Client: The target is flavin reductase (NADH) from Hyphomicrobiales: MADARDLFRLGMRRVSGTVTVVTTTGPDGERRGVTATAFCSLSADPPSVLACINRETWVGQLAPVSGNFCINVLSADQQDVAEVFAGRAGLAAGERFGVGRWHQGASGAPVLEGALVSFDCRLDKAVDHATHVILIGAVIETVTEEDPGDALIYADGHFTRPAAPLPMAASA

The starting nanobody, numbered sequentially along its chain, is: EVQLVESGGGLVQPGRSLTLSCAASGFTLSGNFSGWYRQAPGKQRELVAAILRGSTMYADSVKGRFTISRDNAKNSIYLQMNSLRPEDTALYYCAAVNPGKFKFYWGQGTQVTVSS

The predicted pose of the binder on its target:
């Protein structure tokens, strides 16, 4: 017998999500990051994004107080980074940055080299709700690579990449 | 009123052990970020150990020698420091996040001096 939580989880498995690693540099100067799919654009004027982060993660505790974070949108060839920052490799939080190449962004947050795109943010607002904090960021730099490849997608419990574009309907 | 009060610092010889304590009031440590930091003269403050629920994080220089723990009933965290070295000499601070305010709080510090 499925309860409301089970039906919700089953439904969310059908939703495709762009895979990100949300990073922050804490007040202690230490880097933290967490894999997340709960990211979206918020506004273009001013450029703003948000991410929903579990409060039980280092990022969920520290980004609201550090005032910085970066949303690193992963390319399909960066699945290893996604898995490490999801906790699947058993690495301690500070050791995870040994996977991938990172530089310090203008906000102070780690920015992933080779990402599809990174949105480097000053924290605008943090909002508690249930098990998560919503990080609302003012984008102070959008970082792109010249040829980043396909996005990394998470759907139905699996990493994948976008399918070929659908044909446009032709009409007379 | 939020307060973090450290205790247990002192002068110890190299190779000996020391336990630091930090009692929190005005909010609950359980389930939230808390940790120990240290600052040697002329150096920047650095993380020593942190705890968040069942996860811990340690500076490389103290791994295997120091252990952070939390006692939820006493609303306190501890730092067990074994095999102390002169390089561990510093002012040690307790720190914690109050999630209701999104604030990072510091204690006033307790001195640890490791010297012959």
């Amino acid at each position: 017998m499925a309860d409301a939580r089970d039906l919700f989880r089953l439904g969310m498995r059908r939703v495709s999500g762009t895979v990100t690693v949300v990073t922050t540099t804490g007040p202690d100067g230490e880097r933290r990051g967490v894999t997340a799919t709960a990211f979206c654009s918020l506004s273009a004027d001013p450029p703003s994004v948000l991410a929903c982060i579990n409060r039980e993660t280092w990022v969920g505790q520290l980004a609201p107080v550090s005032g910085n974070f970066c949303i690193n949108v992963l390319s399909a060839d960066q699945q290893d980074v996604a898995e490490v920052f999801a906790g699947r490799a058993g690495l301690a939080a500070g050791e995870r940055f040994g996977v991938g190449r990172w530089h310090q962004g203008a906000s102070g947050a780690p920015v992933l080299e080779g990402a599809l795109v990174s949105f480097d943010c000053r924290l605008d607002k943090a909002v508690d709700h249930a098990t998560h904090v919503i990080l609302i960021g003012a984008v102070i730099e959008t970082v792109t690579e010249e040829d980043p490849g396909d996005a990394l997608i998470y759907a139905d419990g699996h990493f994948t990449r976008p399918a070929a574009p659908l044909p446009m309907a032709a009409s007379a | 009123e939020v307060q973090l009060v450290e205790s247990g610092g002192g002068l110890v010889q190299p190779g000996r052990s020391l336990t630091l304590s930090c009692a929190a009031s005005g909010f609950t440590l359980s389930g939230n970020f808390s940790g120990w930091y240290r600052q040697a003269p002329g150096k920047q403050r650095e993380l020593v150990a942190a705890i968040l629920r069942g996860s811990t994080m340690y500076a490389d220089s103290v791994k295997g020698r120091f252990t952070i723990s939390r006692d939820n009933a006493k609303n306190s965290i501890y730092l067990q420091m074994n095999s102390l070295r002169p390089e561990d000499t510093a002012l040690y601070y307790c720190a914690a996040v109050n999630p209701g305010k999104f604030k990072f709080y510091w204690g006033q510090g307790t001195q640890v001096t490791v010297s012959s």

Consultant: All structures and binding changes here are computed predictions, not measurements.

Client: The first step puts tyrosine in place of Phe104, which sits in the binder's CDR3 against target Pro27, Leu62 and Val65. What happens?

Consultant: It ranks far worse than the start, which remains the reference for comparison. No reliable bound arrangement emerges. The added hydroxyl may be costly to bury in this nonpolar patch.

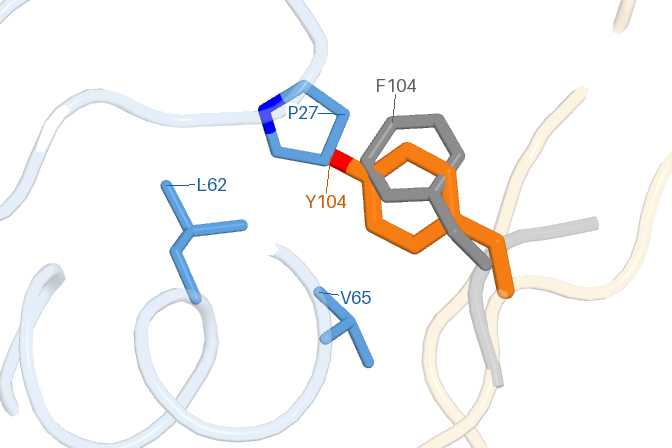
Tyrosine (orange) in place of binder Phe104 (gray), with target Pro27, Leu62 and Val65 in blue. In every panel, a dashed line is a polar contact in that particular model; the discussion ignores those that don't recur across predictions.

Client: What about phenylalanine in place of Leu52, a CDR2 residue touching target Glu56, Thr57, Trp58 and Gln61?

Consultant: That is expected to hurt badly. The nanobody cannot be placed with confidence, perhaps because the rigid ring needs more room than leucine.

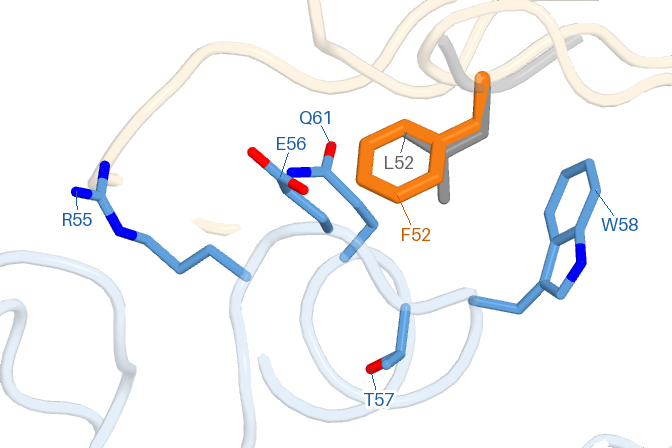
Phenylalanine in place of binder Leu52, overlaid on the reference pose near target Glu56, Trp58 and Gln61.

Client: And tyrosine in place of Pro99, in CDR3? The proline only grazes target Asp128.

Consultant: This is a far better predicted binder and becomes the reference. Tyr99 lies against target Arg55, Gln61 and Asp128 and hydrogen-bonds to that aspartate, while the backbone of binder Gly31 gains a hydrogen bond to Gln61. The ring probably fills unused space, and its hydroxyl has a polar partner.

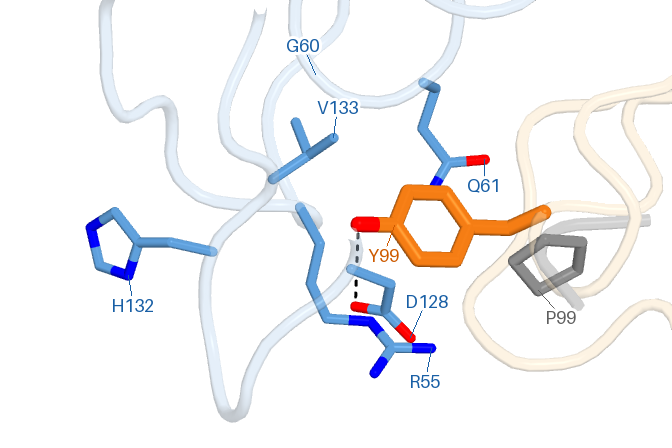
Tyrosine in place of binder Pro99, with target Arg55, Gln61 and Asp128.

Client: Next is leucine in place of Phe33. This CDR1 residue contacts target Trp58, Gln61 and Leu62, with a backbone hydrogen bond to Gln61.

Consultant: It ranks far worse. Leucine keeps those contacts, though binder Val97 loses target Val65. The contacts hardly explain so large a drop, but a broad aromatic ring may fill the site better.

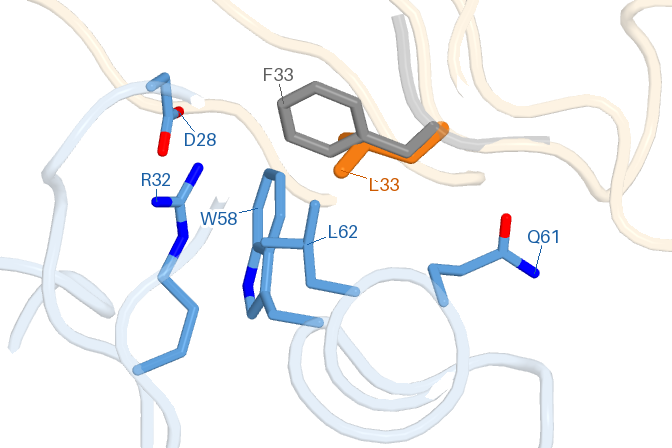
Leucine in place of binder Phe33, with target Trp58, Gln61 and Leu62.

Client: How does aspartate in place of Met57 fare? In the reference, this CDR2 methionine touches target Arg32, Trp58 and Ala93.

Consultant: It is expected to help, and it joins Tyr99 in the new reference. Asp57 forms a salt bridge with target Arg32 and still meets Trp58. The charge pairing seems to outweigh the loss of the hydrogen bond from binder Gly31 to target Gln61.

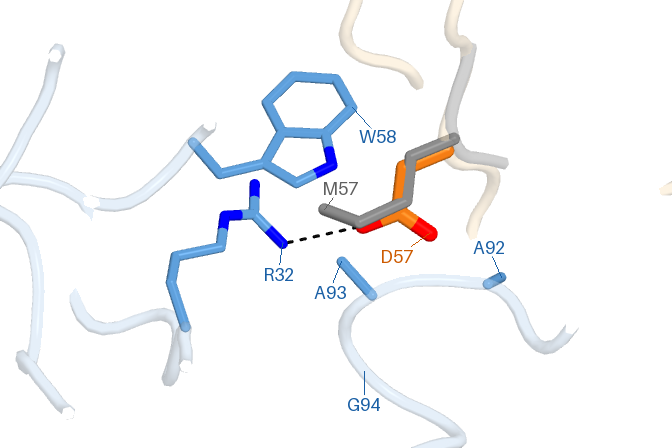
Aspartate in place of binder Met57, with target Arg32, Trp58 and Ala93.

Client: Then isoleucine in place of Asp57, the binder residue now paired with target Arg32 and touching Trp58?

Consultant: The replacement is predicted to be very damaging, with no dependable pose. Isoleucine cannot pair with the arginine, and its branched shape may fit less easily than flexible methionine.

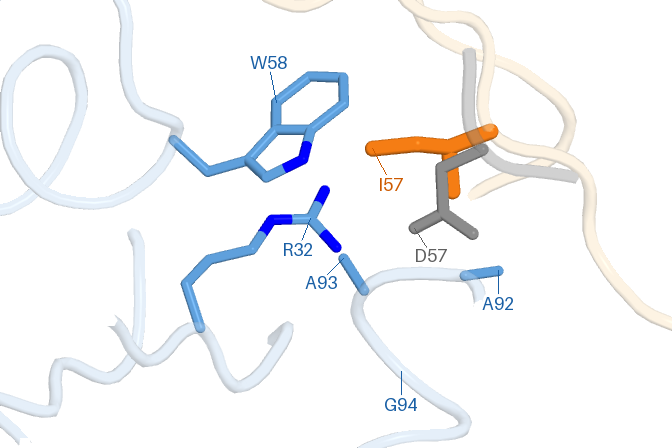
Isoleucine in place of binder Asp57, overlaid on the reference pose near target Arg32 and Trp58.

Client: In CDR3, what about histidine in place of Val97, which rests on target Val65?

Consultant: It is a much poorer predicted binder. His97 hydrogen-bonds to the side chain and backbone of target Gln61, and binder Gly31 regains its bond to that residue. However, binder Tyr37 loses its hydrogen bond to target Asp28, and binder Asp57 and Tyr99 lose packing on target Trp58 and Gln61, respectively. The larger, polar ring apparently makes its bonds at the expense of the surrounding fit.

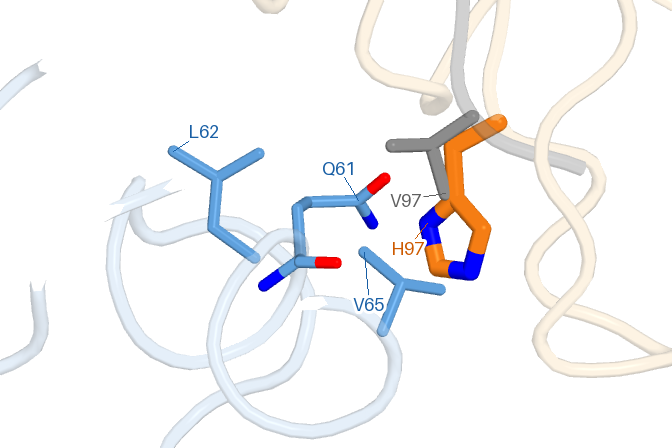
Histidine in place of binder Val97, with target Gln61, Leu62 and Val65.

Client: Suppose the binder has threonine in place of Leu52, which spans target Glu56, Thr57, Trp58 and Gln61.

Consultant: It ranks about the same, so the reference keeps leucine. Thr52 touches only Trp58. Binder Asn32 gains a hydrogen bond to target Gln61, binder Tyr99 shifts its bond from target Asp128 to the Gly60 backbone, and binder Phe102 leaves target Val133. Together with the phenylalanine result, this suggests that position 52 accepts shrinking more readily than growing.

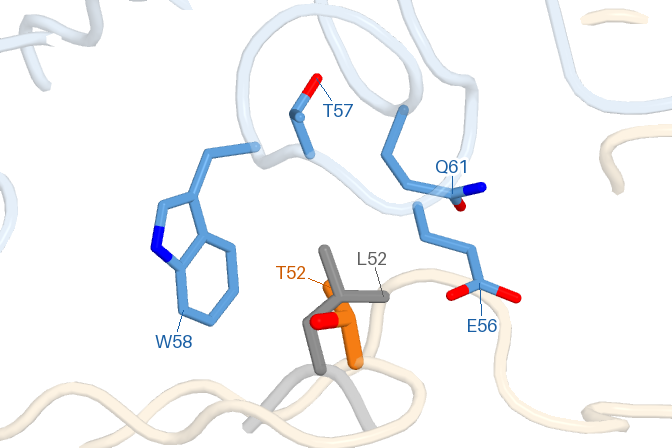
Threonine in place of binder Leu52, with target Glu56, Thr57, Trp58 and Gln61.

Client: And tryptophan in place of Phe104, the binder's ring on target Pro27, Leu62 and Val65?

Consultant: That is predicted to be tolerated, with no clear gain, so phenylalanine stays. Trp104 keeps those contacts and reaches target Asp28, which binder Trp106 no longer touches. Since a larger ring fits, tyrosine's trouble in the starting design probably lies in its hydroxyl.

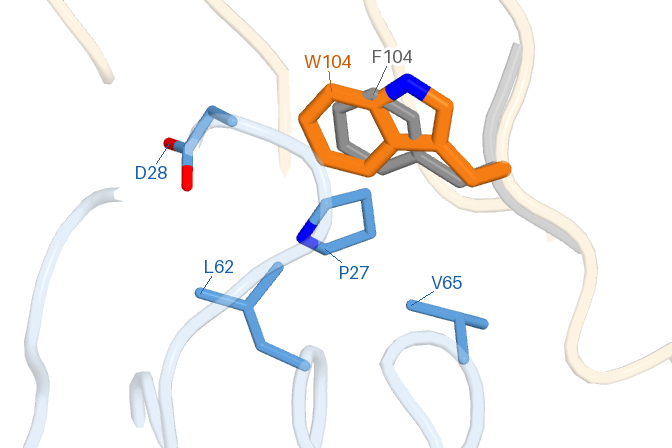
Tryptophan in place of binder Phe104, with target Pro27, Asp28, Leu62 and Val65.

Client: What does proline in place of Phe33 do? The binder's ring meets target Trp58, Gln61 and Leu62, and its backbone bonds to Gln61.

Consultant: It is expected to hurt greatly, and the bound position becomes uncertain. Proline removes the aromatic ring and the backbone NH while constraining the loop, any of which could be responsible.

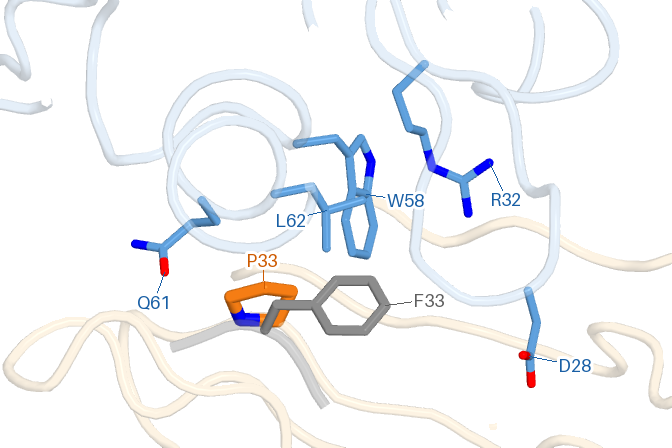
Proline in place of binder Phe33, with target Trp58, Gln61 and Leu62.

Client: Next comes glycine in place of Arg53, the CDR2 residue that forms a salt bridge with target Glu56.

Consultant: Predicted binding is essentially unchanged, and the reference retains arginine. Gly53 makes no lasting target contact, while the backbone of binder Gly31 bonds to target Gln61 again. The salt bridge may contribute little, or the regained bond may offset its loss.

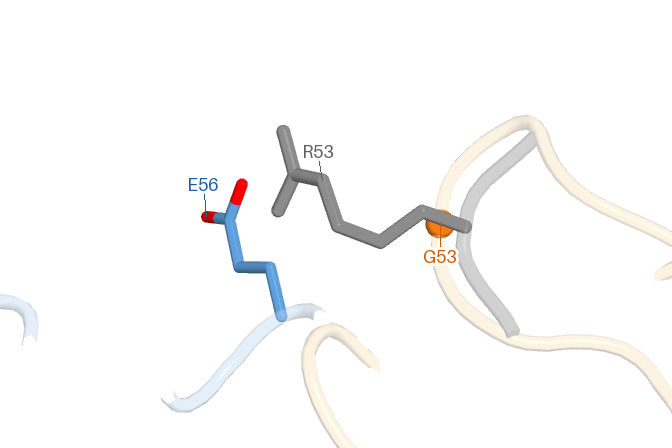
Glycine in place of binder Arg53, with target Glu56.

Client: How about phenylalanine in place of Ile51, a CDR2 residue that just brushes target Trp58?

Consultant: It ranks far worse. Phe51 has no consistent target contact, yet binder Arg53 and Lys63 lose their salt bridges to target Glu56 and Glu95. Binder Leu47 moves from target Glu30 to Trp58, and binder Asn32 gains target Gln61. The extra bulk plausibly disturbs the nanobody's own packing and shifts its binding face.

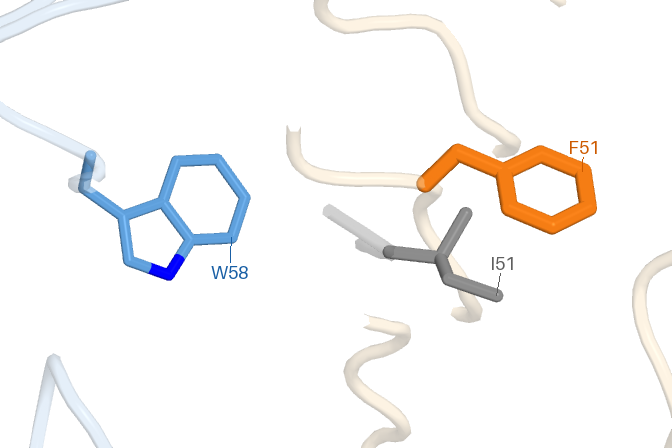
Phenylalanine in place of binder Ile51, with target Trp58.

Client: And arginine in place of Phe104, where the binder covers target Pro27, Leu62 and Val65?

Consultant: This is predicted to be highly damaging. Arg104 keeps Pro27 and forms a salt bridge with target Asp28, but leaves Leu62 and Val65. Binder Tyr37 switches its hydrogen bond from target Asp28 to Glu30. A charge pair seems a poor substitute for covering the nonpolar patch.

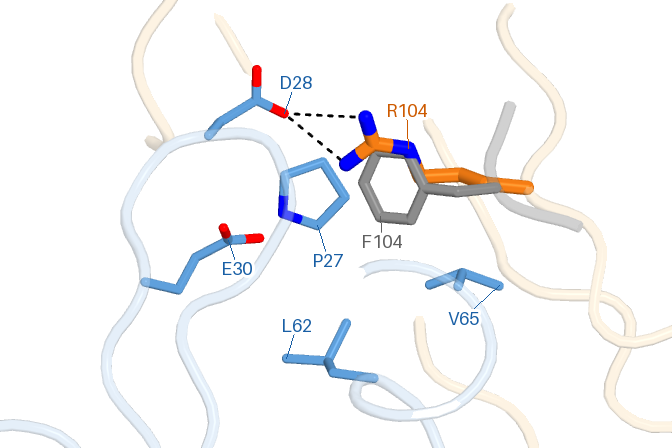
Arginine in place of binder Phe104, with target Pro27, Asp28, Leu62 and Val65.

Client: What of valine in place of Ile51, the binder residue in marginal contact with target Trp58?

Consultant: It ranks about level with the reference, which stays as it is. Valine also just skims Trp58, and the other contacts hold. A slightly smaller branched side chain probably preserves the local packing.

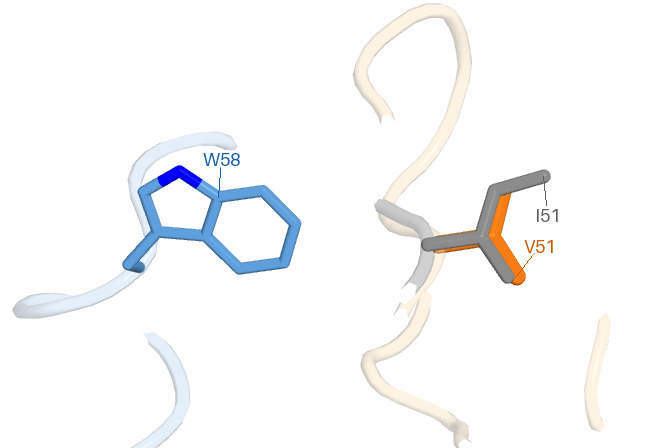
Valine in place of binder Ile51, with target Trp58.

Client: In CDR1, how does isoleucine in place of Gly31 fare? The glycine makes only slight contact with target Gln61.

Consultant: The variant is a far poorer predicted binder. Ile31 reaches target Glu56 and binder Asn32 engages target Gln61, but binder Tyr37 trades its bond to target Asp28 for one to Glu30, which binder Leu47 stops touching. The loop may need glycine's small size or flexibility to seat the nanobody.

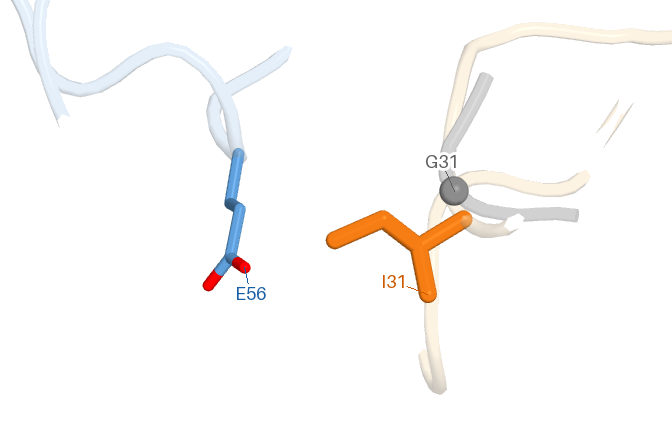
Isoleucine in place of binder Gly31, with target Glu56.

Client: What about aspartate in place of Tyr99? The binder's tyrosine contacts target Arg55 and Gln61 and hydrogen-bonds to Asp128.

Consultant: That is expected to hurt substantially. Asp99 forms a salt bridge with Arg55 but gives up the other contacts, and binder Trp106 loses target Asp28. Like proline, aspartate is probably too short to span this site, and target Asp128 may repel it.

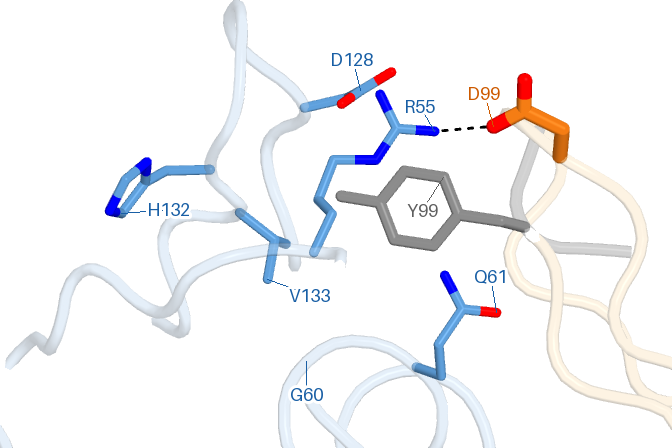
Aspartate in place of binder Tyr99, with target Arg55, Gln61 and Asp128.

Client: And isoleucine in place of Phe102, the CDR3 ring against target Pro64, Ala126, Asp128 and Val133?

Consultant: It ranks much worse. Ile102 touches target Pro64 and Val65 but no longer the strand residues, although binder Gly31 recovers its bond to target Gln61. Phenylalanine's reach likely lets it bridge helix and strand.

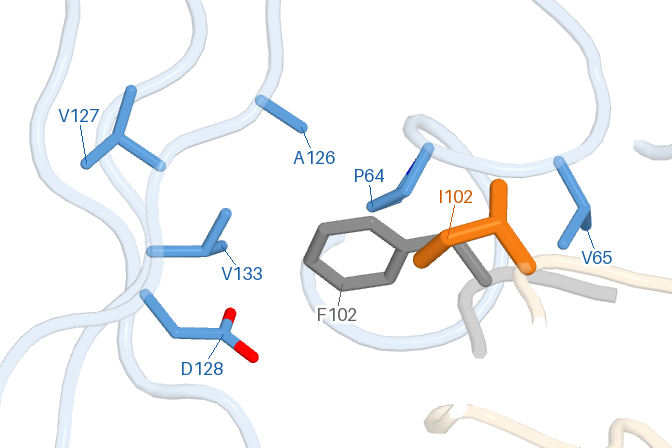
Isoleucine in place of binder Phe102, with target Pro64, Val65, Ala126, Asp128 and Val133.

Client: Which design is best overall?

Consultant: The one with tyrosine in place of Pro99 and aspartate in place of Met57. It is a far better predicted binder than the start and has a confidently modelled interface: EVQLVESGGGLVQPGRSLTLSCAASGFTLSGNFSGWYRQAPGKQRELVAAILRGSTDYADSVKGRFTISRDNAKNSIYLQMNSLRPEDTALYYCAAVNYGKFKFYWGQGTQVTVSS

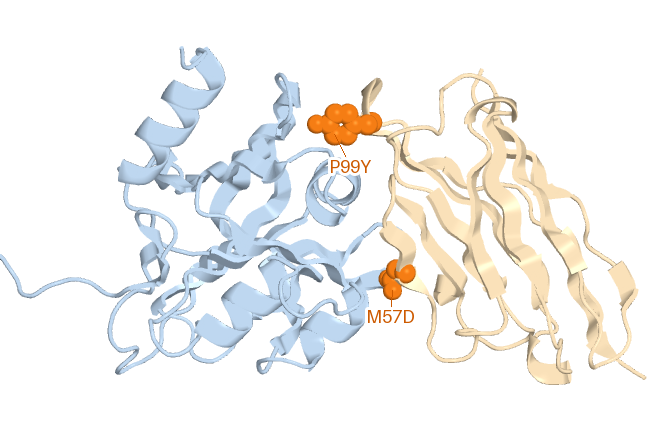
The final complex, with the target pale blue, the binder pale orange, and binder Asp57 and Tyr99 as orange spheres.

Client: So what does this target want from a binder?

Consultant: The predictions favor aromatic side chains around the target helix running from Trp58 to Val65. On the binder, that means Phe33 against the helix, Tyr99 reaching target Asp128, Phe102 bridging helix and strand, and phenylalanine or tryptophan at 104 over the nonpolar patch. They also favor aspartate at 57, facing target Arg32.

Nearby binder positions do best when compact: glycine at 31, valine at 97, isoleucine or valine at 51, and leucine or threonine at 52. Arg53 appears dispensable. The predictions argue against added bulk at those compact positions, a hydroxyl on the ring at 104, and trading the aromatic rings for aliphatic or charged side chains, even when a new salt bridge results.